# Antibody variants against a stress-response A/B barrel protein

The surface covered by this antibody Fv consists mainly of helices and loops, with a short stretch of strand, and mixes hydrophobic side chains with polar and charged ones. It belongs to a stress-response A/B barrel domain-containing protein from the Terrabacteria group. All structures and binding effects described here are computed rather than measured, and may be mistaken.

Target sequence: MIVHIVLFKWTEEATPEAIAGALEGLGQLKAKIPGIIDLSCGTNFSERSQGFQHGLVVKFTDKTALEAYTPHPDHQAVVQNLIKPILAEILAVDYEV

Starting design: VH: QVQLVQSGAEVKKPGASVKVSCKASGYSSTKLEINWMRQAPGQGLEWMGWISHIFGMPTYADKFQGRVTFTLDTSISTAYMELSRLRSDDTAVYYCARDELGGLNPFDYWGQGTLVTVSS VL: DVVMTQSPLSLPVTLGQPASISCRSSQSLLFSGGNDLLHWYLQKPGQSPQLLIYDASRRASGVPDRFSGSGSGTDFTLKISRVEAEDVGVYYCMQSVQGPYTFGQGTKLEIK

The two are predicted to dock like this:
């Protein structure tokens, strides 16, 4: 099983509506992309956030599923159209269990 | 000050491979988001796919799947496109273009283009 | 694939006169949140393409205000209010709603 963790830091210009749209787009991917065991995203309420405002956790059946997810048209559409326009910084962690 | 500088023109025979480089400067190399396009002589633009350091594996347009490979070397802020089993209809100018994170939408900066000529 | 159709393909214009270029897509370019993901590029002779308009109607940085984009769904228009000599080149529309991203055939603008 592969765990894919992503932390997002948005630009100052990012509106609450644009951020909500990005999170909703991410949330819809579980139903659209095969090989996702679980997907969650939410607001970072930690005081140790270093300015990262939201997090995403995606669990995949295997490495092949992660490799299929990254280029998937639905994932690409969310990244290009909802995330990139408002993204200041990202931190990603991938590990196997 | 953002620049994308591509490698020079190449002449190849059918069946060979070509590797085009695209060096980015004027922004962080950890944010490399590079799209590849080509333009055959006298023709329009064609998207070949993209590669993202942040989002992982490259994405290829179906037409090029199995013949094209995109790679990144973030230590030198350079993207690469390699096209194999070249045919005469692969003769084109190849462009890299970036997507800016947190900014303007697609393909806000383009490389100068690399002419690849495939001739027997 | 989303098919992008431009008209006209050749556009001779007198200096100082307006110009208009149409772009039609085979399916809606409206994406989540109400943005039409249609972009316009200019390729001047011997140069790389440059972004003019993104999201149907937003001018890219440094683009003169004589350029404007409009339309929604499947029908889009690029307008130049007064054509200048530097506007010569090939104009492309492009969609980024779904992969593969696709361009129109191009419209060659010339001064007559």
């Amino acid at each position: 099983m592969i765990v894919h963790i992503v932390l997002f830091k948005w630009t100052e210009e990012a509106t609450p509506e644009a951020i909500a749209g990005a999170l909703e787009g991410l949330g819809q991917l579980k139903a659209k992309i095969p090989g996702i065991i679980d997907l969650s995203c939410g607001t970072n309420f930690s005081e140790r956030s270093q300015g990262f405002q939201h997090g995403l956790v995606v669990k995949f059946t295997d490495k092949t599923a992660l490799e299929a997810y990254t280029p998937h048209p639905d994932h690409q559409a969310v990244v290009q159209n909802l995330i990139k326009p408002i993204l200041a910084e990202i931190l990603a962690v991938d590990y196997e269990v | 000050q953002v620049q994308l500088v591509q490698s020079g023109a190449e002449v190849k025979k059918p069946g060979a491979s070509v590797k085009v480089s695209c060096k980015a400067s004027g922004y962080s190399s950890t944010k490399l988001e590079i799209n590849w396009m080509r333009q055959a002589p006298g023709q329009g633009l064609e998207w070949m796919g993209w590669i993202s350091h942040i989002f992982g594996m490259p994405t290829y347009a179906d037409k090029f799947q199995g013949r094209v490979t995109f790679t990144l070397d973030t230590s030198i802020s350079t993207a690469y496109m390699e096209l194999s089993r070249l045919r005469s209809d692969d003769t084109a100018v190849y462009y890299c273009a970036r997507d800016e994170l947190g900014g303007l939408n697609p393909f806000d900066y383009w490389g100068q283009g690399t002419l690849v000529t495939v001739s027997s | 694939d989303v098919v992008m159709t431009q008209s006209p393909l050749s556009l001779p214009v007198t200096l100082g006169q307006p110009a208009s270029i149409s772009c039609r897509s085979s399916q809606s370019l409206l994406f989540s949140g109400g943005n039409d993901l249609l972009h316009w590029y200019l390729q001047k002779p011997g140069q790389s393409p440059q972004l003019l308009i993104y999201d149907a109607s937003r001018r890219a940085s440094g683009v003169p205000d004589r350029f404007s984009g409009s339309g929604s769904g499947t029908d889009f228009t690029l307008k130049i209010s007064r054509v200048e000599a530097e506007d010569v080149g090939v104009y492309y529309c492009m969609q980024s709603v779904q992969g593969p991203y696709t361009f129109g055939q191009g419209t060659k603008l010339e001064i007559k």

Residues are numbered sequentially along each chain, not by an antibody scheme. Heavy-chain and light-chain residues belong to the binder. Each mutant is made from, and compared with, the best design so far, called the template.

## Heavy-chain leucine 101 to glutamate

When glutamate replaces heavy-chain Leu101, the predicted complex is weaker. The mutation puts a charge at a hydrophobic CDR-H3 position, but neither design docks reliably, so contacts cannot explain the loss.

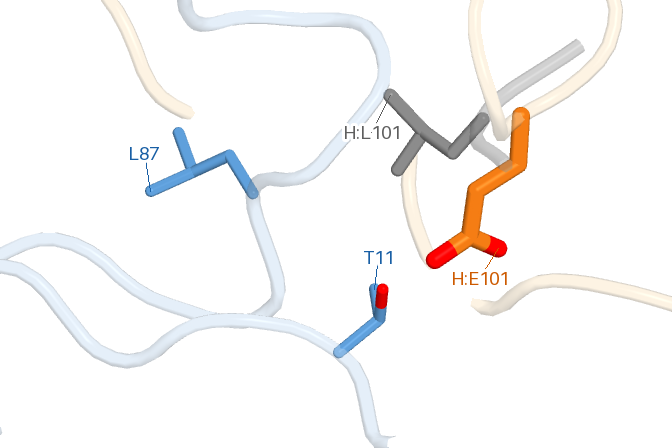
Heavy-chain leucine 101 (gray) to glutamate (orange), with target Thr11 and Leu87 (blue), the template overlaid on the mutant's pose. In every panel, a dashed line is a polar contact in that particular model; the text goes by what most predictions agree on, which may be fewer bonds.

## Light-chain tyrosine 101 to glutamine

Changing light-chain Tyr101 to glutamine is predicted to reduce affinity. CDR-L3 keeps a polar group but gives up an aromatic ring, whose role is unclear while the binding mode remains unsettled.

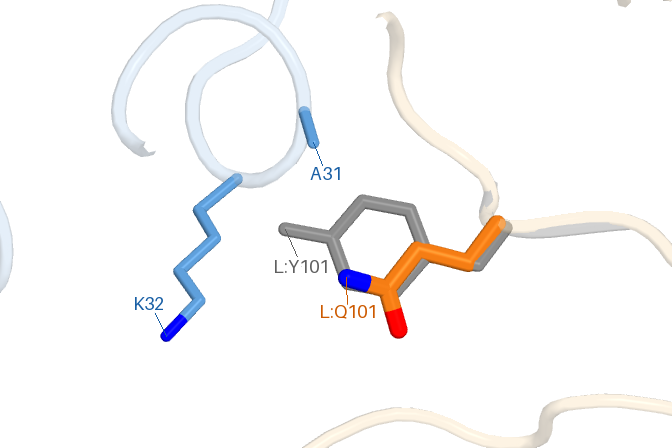
Light-chain tyrosine 101 to glutamine, with target Ala31 and Lys32, in the mutant's pose.

## Heavy-chain tryptophan 50 to serine

Once serine replaces heavy-chain Trp50, the modelled interaction weakens. Removing so large a ring from CDR-H2 may cost packing surface, although neither complex is defined well enough to confirm this.

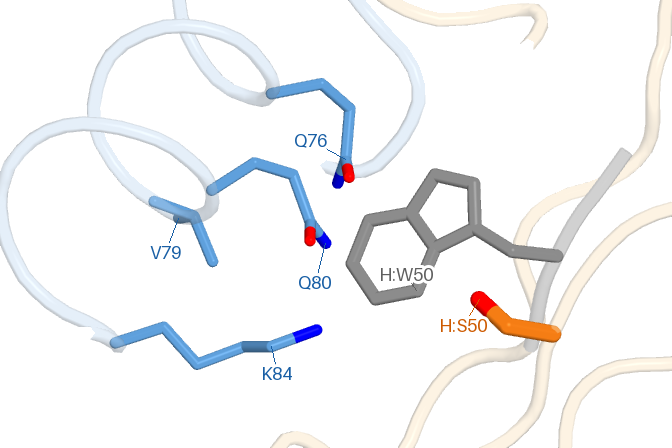
Heavy-chain tryptophan 50 to serine, with target Gln76, Val79, Gln80 and Lys84.

## Heavy-chain glycine 103 to threonine

The change from heavy-chain Gly103 to threonine seems to help predicted binding greatly. The antibody now takes up a defined position, yet Thr103 makes no lasting contact with the target. Threonine allows fewer backbone conformations than glycine, so it may act by steadying CDR-H3. This mutant becomes the template.

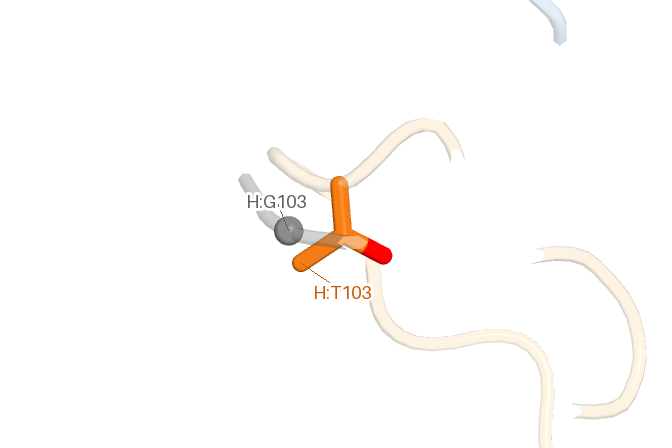
Heavy-chain glycine 103 to threonine, in the mutant's pose, with no target residue near enough to draw.

## Light-chain serine 32 to threonine

With threonine in place of light-chain Ser32, the computed complex is weaker. The backbone of this CDR-L1 serine hydrogen-bonds to that of target Ala18, whereas threonine holds no stable contact, perhaps because its branched β-carbon fits poorly against the helix. Heavy-chain Thr59 gains a hydrogen bond to target Gln76, but heavy-chain Leu104 leaves target Glu13.

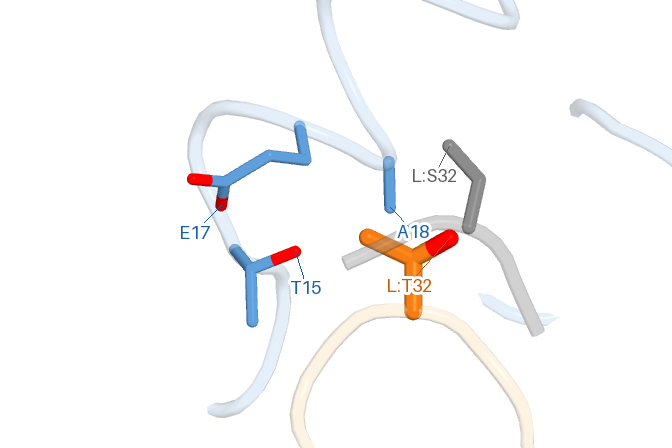
Light-chain serine 32 to threonine, with target Thr15, Glu17 and Ala18.

## Heavy-chain asparagine 35 to glutamate and phenylalanine 55 to valine

Changing heavy-chain Asn35 to glutamate and Phe55 to valine is predicted to reduce affinity sharply. In the template, Asn35 of CDR-H1 only grazes target Lys84, while Phe55 of CDR-H2 rests on target Val79, Ile83, Leu87 and Ile90. The mutant has no dependable binding mode. Valine may be too small for this hydrophobic patch, but the new charge could also be responsible.

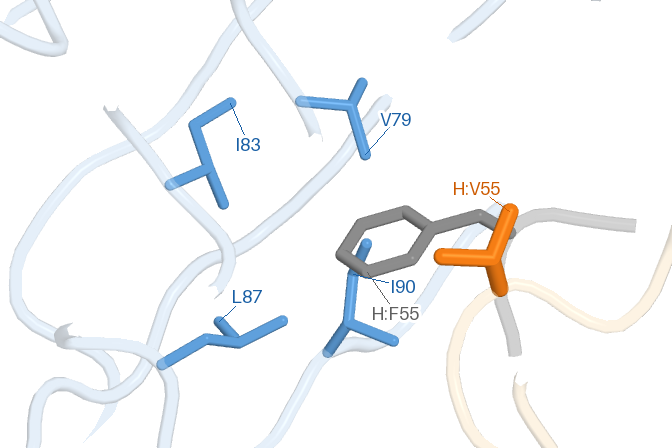
Heavy-chain phenylalanine 55 to valine, with target Val79, Ile83, Leu87 and Ile90.

## Light-chain serine 32 to phenylalanine

Once phenylalanine replaces light-chain Ser32, the predicted interaction strengthens markedly. The backbone hydrogen bond to target Ala18 gives way to one with Thr15, and the new residue lies against target Glu17, Ala18, Gly21 and Leu82. Alanine and glycine leave room on a helix face, which a flat ring probably fills while reaching the leucine. The mutation is carried forward.

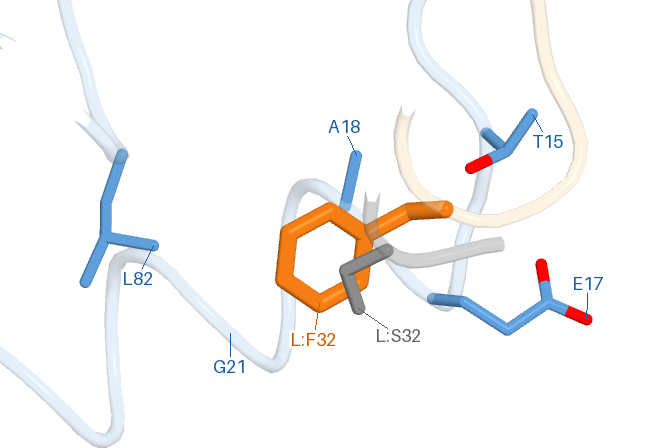
Light-chain serine 32 to phenylalanine, with target Thr15, Glu17, Ala18, Gly21 and Leu82.

## Heavy-chain methionine 57 to isoleucine and light-chain phenylalanine 31 to valine

Changing heavy-chain Met57 to isoleucine and light-chain Phe31 to valine seems to hurt predicted binding badly. Met57 of CDR-H2 lies along target Thr70, Gln76 and Val79, and Phe31 of CDR-L1 covers target Ala18, Leu82, Pro85 and Ile86. The mutant cannot be placed reliably. Both replacements are β-branched and may lack the necessary reach, but their effects cannot be separated.

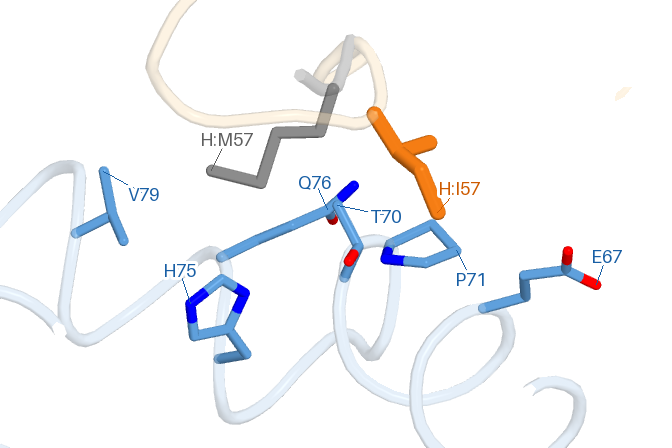
Heavy-chain methionine 57 to isoleucine, with target Glu67, Thr70, Pro71, His75, Gln76 and Val79, in the template's pose.

## Light-chain leucine 37 to isoleucine

When isoleucine replaces light-chain Leu37, the modelled complex is much weaker. This CDR-L1 position moves from target Pro85 to Asn81 as the antibody shifts. Heavy-chain Glu33 gains a salt bridge to target Lys84, and heavy-chain Trp50 and Phe55 meet target Gln76 and Lys84, respectively. However, heavy-chain Met57 loses target Thr70, Gln76 and Val79. Leucine's shape apparently matters beyond its hydrophobicity.

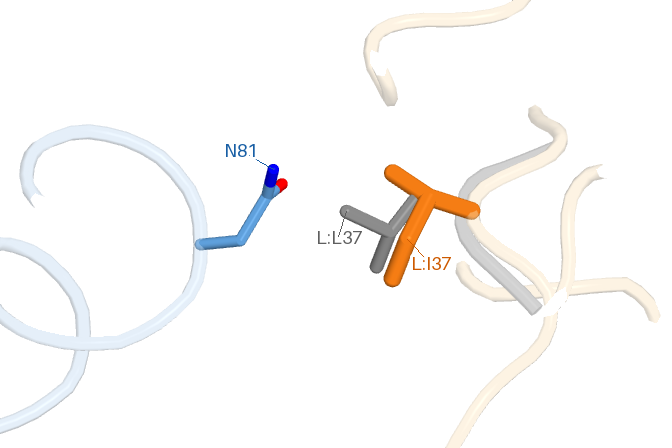
Light-chain leucine 37 to isoleucine, with target Asn81, in the mutant's pose.

## Heavy-chain leucine 104 to methionine and light-chain tyrosine 101 to aspartate

Changing heavy-chain Leu104 to methionine and light-chain Tyr101 to aspartate is predicted to enhance affinity. Methionine in CDR-H3 only brushes target Pro85, as leucine does, and aspartate retains little of the tyrosine's packing against target Gln80. Heavy-chain Thr59 now settles against target Gln76, which suggests a small adjustment of fit, though neither mutation can be credited alone. Both enter the template.

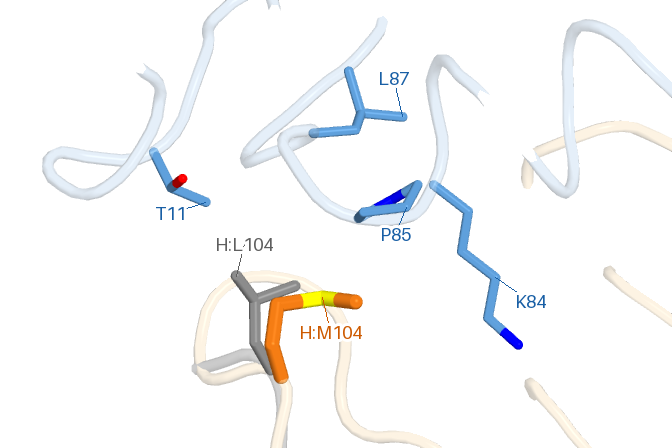
Heavy-chain leucine 104 to methionine, with target Thr11, Lys84, Pro85 and Leu87.

## Light-chain valine 97 to isoleucine

Once isoleucine replaces light-chain Val97, the computed interaction persists essentially unaltered. Either CDR-L3 residue scarcely reaches target Asn81, so the extra carbon probably has little to pack against. The template keeps valine.

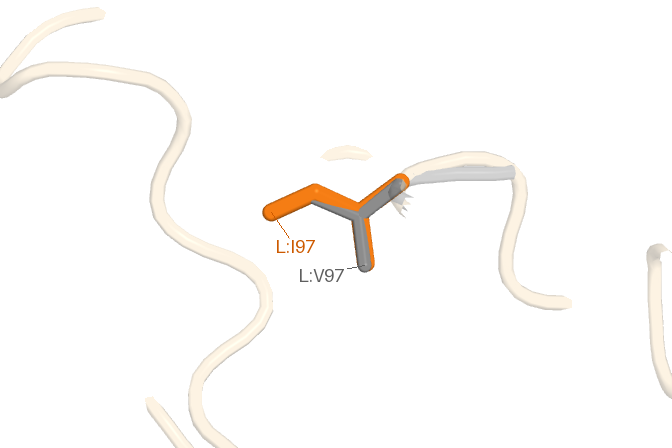
Light-chain valine 97 to isoleucine, with no target residue near enough to draw.

## Heavy-chain leucine 101 to proline

The change from heavy-chain Leu101 to proline seems to hurt predicted binding severely. A marginal contact with target Leu87 disappears, and nearby heavy-chain Asp99 no longer packs against target Lys84. Proline restricts the backbone and lacks an amide hydrogen, so it may distort CDR-H3.

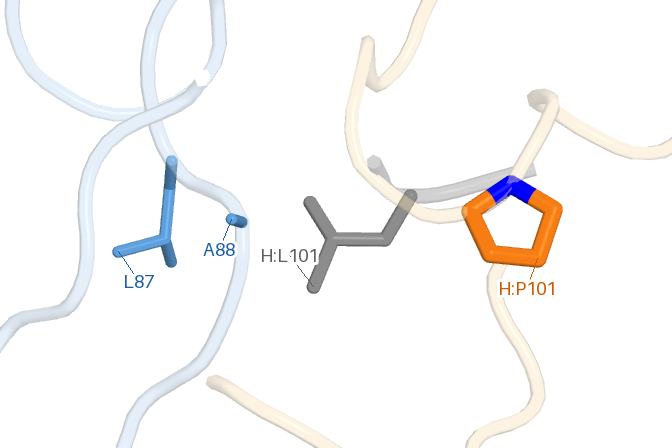
Heavy-chain leucine 101 to proline, with target Leu87 and Ala88.

## Heavy-chain methionine 104 to tyrosine

When tyrosine replaces heavy-chain Met104, the predicted complex is about as tight as before. The ring lies against target Lys84 and Pro85, whereas methionine only skims Pro85. The added contact brings no evident benefit, and methionine stays.

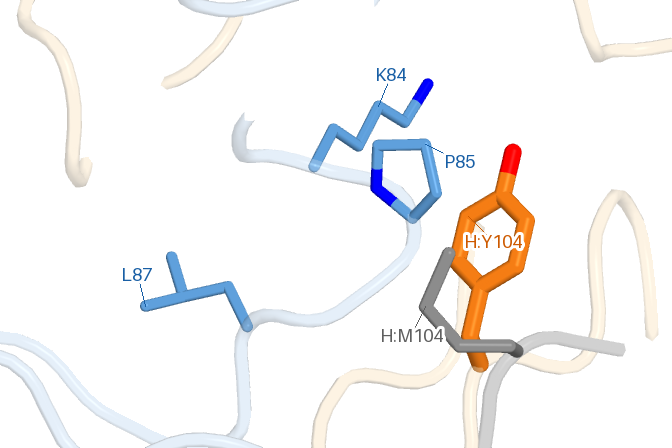
Heavy-chain methionine 104 to tyrosine, with target Lys84, Pro85 and Leu87.

## Heavy-chain leucine 101 to phenylalanine and light-chain leucine 37 to tyrosine

Changing heavy-chain Leu101 to phenylalanine and light-chain Leu37 to tyrosine is expected to reduce affinity greatly. Phe101 packs against target Lys84 and Leu87, while Tyr37 leaves target Pro85 for Asn81 and hydrogen-bonds to its backbone. The antibody shifts and gains other contacts, but heavy-chain Phe55 loses target Ile83 and Leu87, and heavy-chain Met57 loses target Gln76. Isoleucine at light-chain position 37 also displaces the antibody, although here either larger ring could contribute.

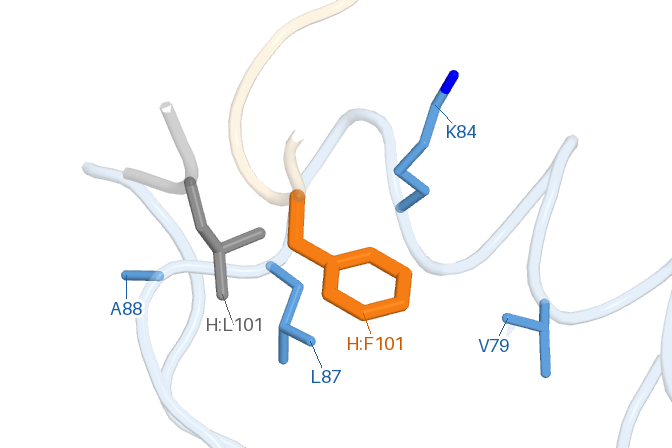
Heavy-chain leucine 101 to phenylalanine, with target Val79, Lys84, Leu87 and Ala88.

## Heavy-chain threonine 103 to glycine

Once heavy-chain Thr103 reverts to glycine, the modelled interaction weakens. Threonine has no persistent target contact, whereas glycine grazes target Lys84 and heavy-chain Trp50 gains a hydrogen bond to target Gln80. These contacts do not explain the loss, which again suggests that threonine supports the loop's conformation.

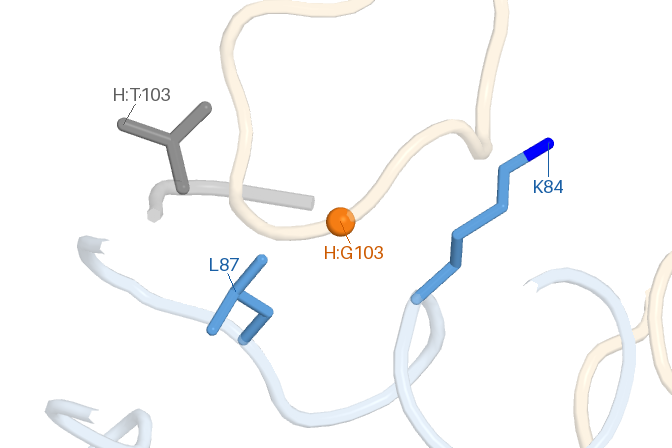
Heavy-chain threonine 103 to glycine, with target Lys84 and Leu87, in the mutant's pose.

## Light-chain phenylalanine 32 to arginine

The change from light-chain Phe32 to arginine seems to hurt computed binding. Arginine keeps the backbone hydrogen bond to target Thr15 and the packing against Glu17 and Ala18, but loses Gly21 and Leu82. Light-chain Phe31 also parts from target Leu82. Covering this nonpolar surface appears more valuable than placing a positive charge near target Glu17.

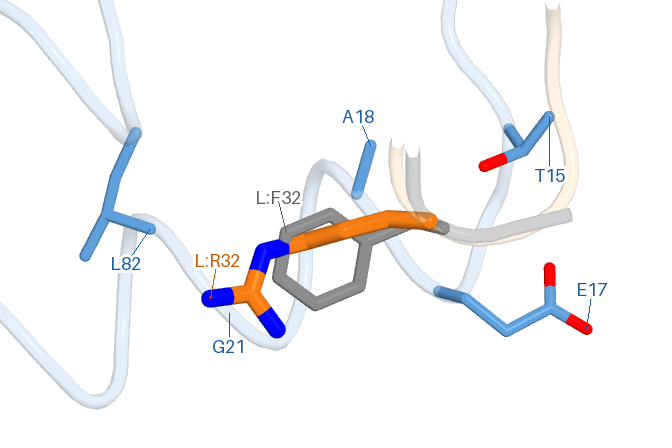
Light-chain phenylalanine 32 to arginine, with target Thr15, Glu17, Ala18, Gly21 and Leu82.

## Heavy-chain asparagine 35 to glutamine

With glutamine in place of heavy-chain Asn35, the predicted complex is weaker. Both amides make only glancing contact with target Lys84. However, heavy-chain Asp99 loses its packing against that lysine, and light-chain Phe31 loses target Leu82 and Ile86. The longer side chain may disturb the surrounding loops.

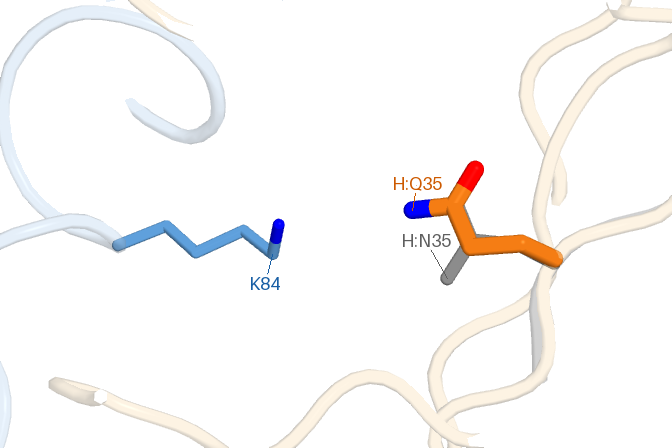
Heavy-chain asparagine 35 to glutamine, with target Lys84.

## Heavy-chain phenylalanine 55 to histidine

Changing heavy-chain Phe55 to histidine is predicted to reduce affinity drastically. Phenylalanine covers target Val79, Ile83, Leu87 and Ile90, whereas the mutant has no well-defined placement. A smaller, more polar ring probably suits this aliphatic patch poorly, and here no second mutation clouds the comparison.

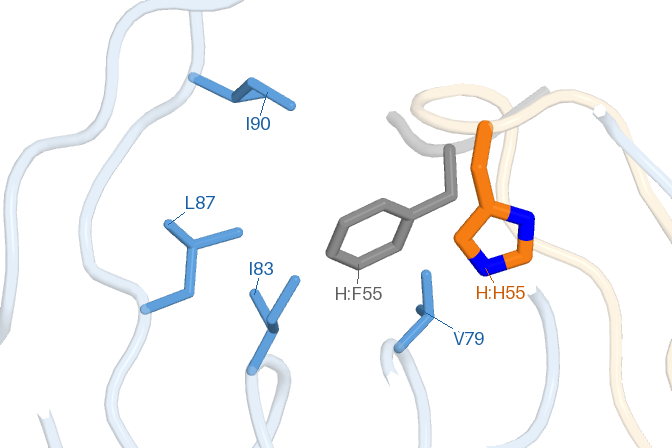
Heavy-chain phenylalanine 55 to histidine, with target Val79, Ile83, Leu87 and Ile90, in the template's pose.

## The resulting design and its interface

The best design of the series combines heavy-chain glycine 103 to threonine and leucine 104 to methionine with light-chain serine 32 to phenylalanine and tyrosine 101 to aspartate. It is predicted to bind far better than the starting design, and its interface is modelled with confidence.

Final design: VH: QVQLVQSGAEVKKPGASVKVSCKASGYSSTKLEINWMRQAPGQGLEWMGWISHIFGMPTYADKFQGRVTFTLDTSISTAYMELSRLRSDDTAVYYCARDELGTMNPFDYWGQGTLVTVSS VL: DVVMTQSPLSLPVTLGQPASISCRSSQSLLFFGGNDLLHWYLQKPGQSPQLLIYDASRRASGVPDRFSGSGSGTDFTLKISRVEAEDVGVYYCMQSVQGPDTFGQGTKLEIK

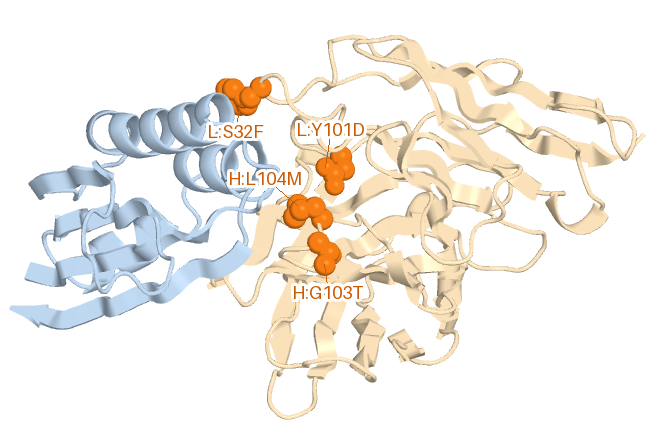
The whole final complex, with the target pale blue, the binder pale orange and side chains that differ from the start as orange spheres.

The predictions favor hydrophobic rings on two patches of the target. Heavy-chain Phe55 covers target Val79, Ile83, Leu87 and Ile90, flanked by heavy-chain Trp50, Ile54 and the long, flexible Met57. Light-chain Phe31 and Phe32 cover the surface around target Ala18 and Leu82, while light-chain Leu37 rests on target Pro85.

Polar contacts complete the modelled interface. Heavy-chain Asp99 forms a salt bridge with target Lys84, and backbone hydrogen bonds link heavy-chain Pro58 to target Gln76 and light-chain Gly99 to target Asn81. Heavy-chain Asn35, Leu101 and Thr103 are favored despite little direct contact, probably for their effect on loop shape. There is some latitude at heavy-chain position 104 (methionine or tyrosine) and light-chain position 97 (valine or isoleucine).

The predictions argue against polar or charged replacements for heavy-chain Phe55 and light-chain Phe32, and against altering the shape of light-chain Leu37. In the heavy chain, they also disfavor glutamine at position 35, serine at 50, glutamate or proline at 101 and glycine at 103. Overall, they favor keeping both hydrophobic patches covered over gaining new contacts that shift the antibody.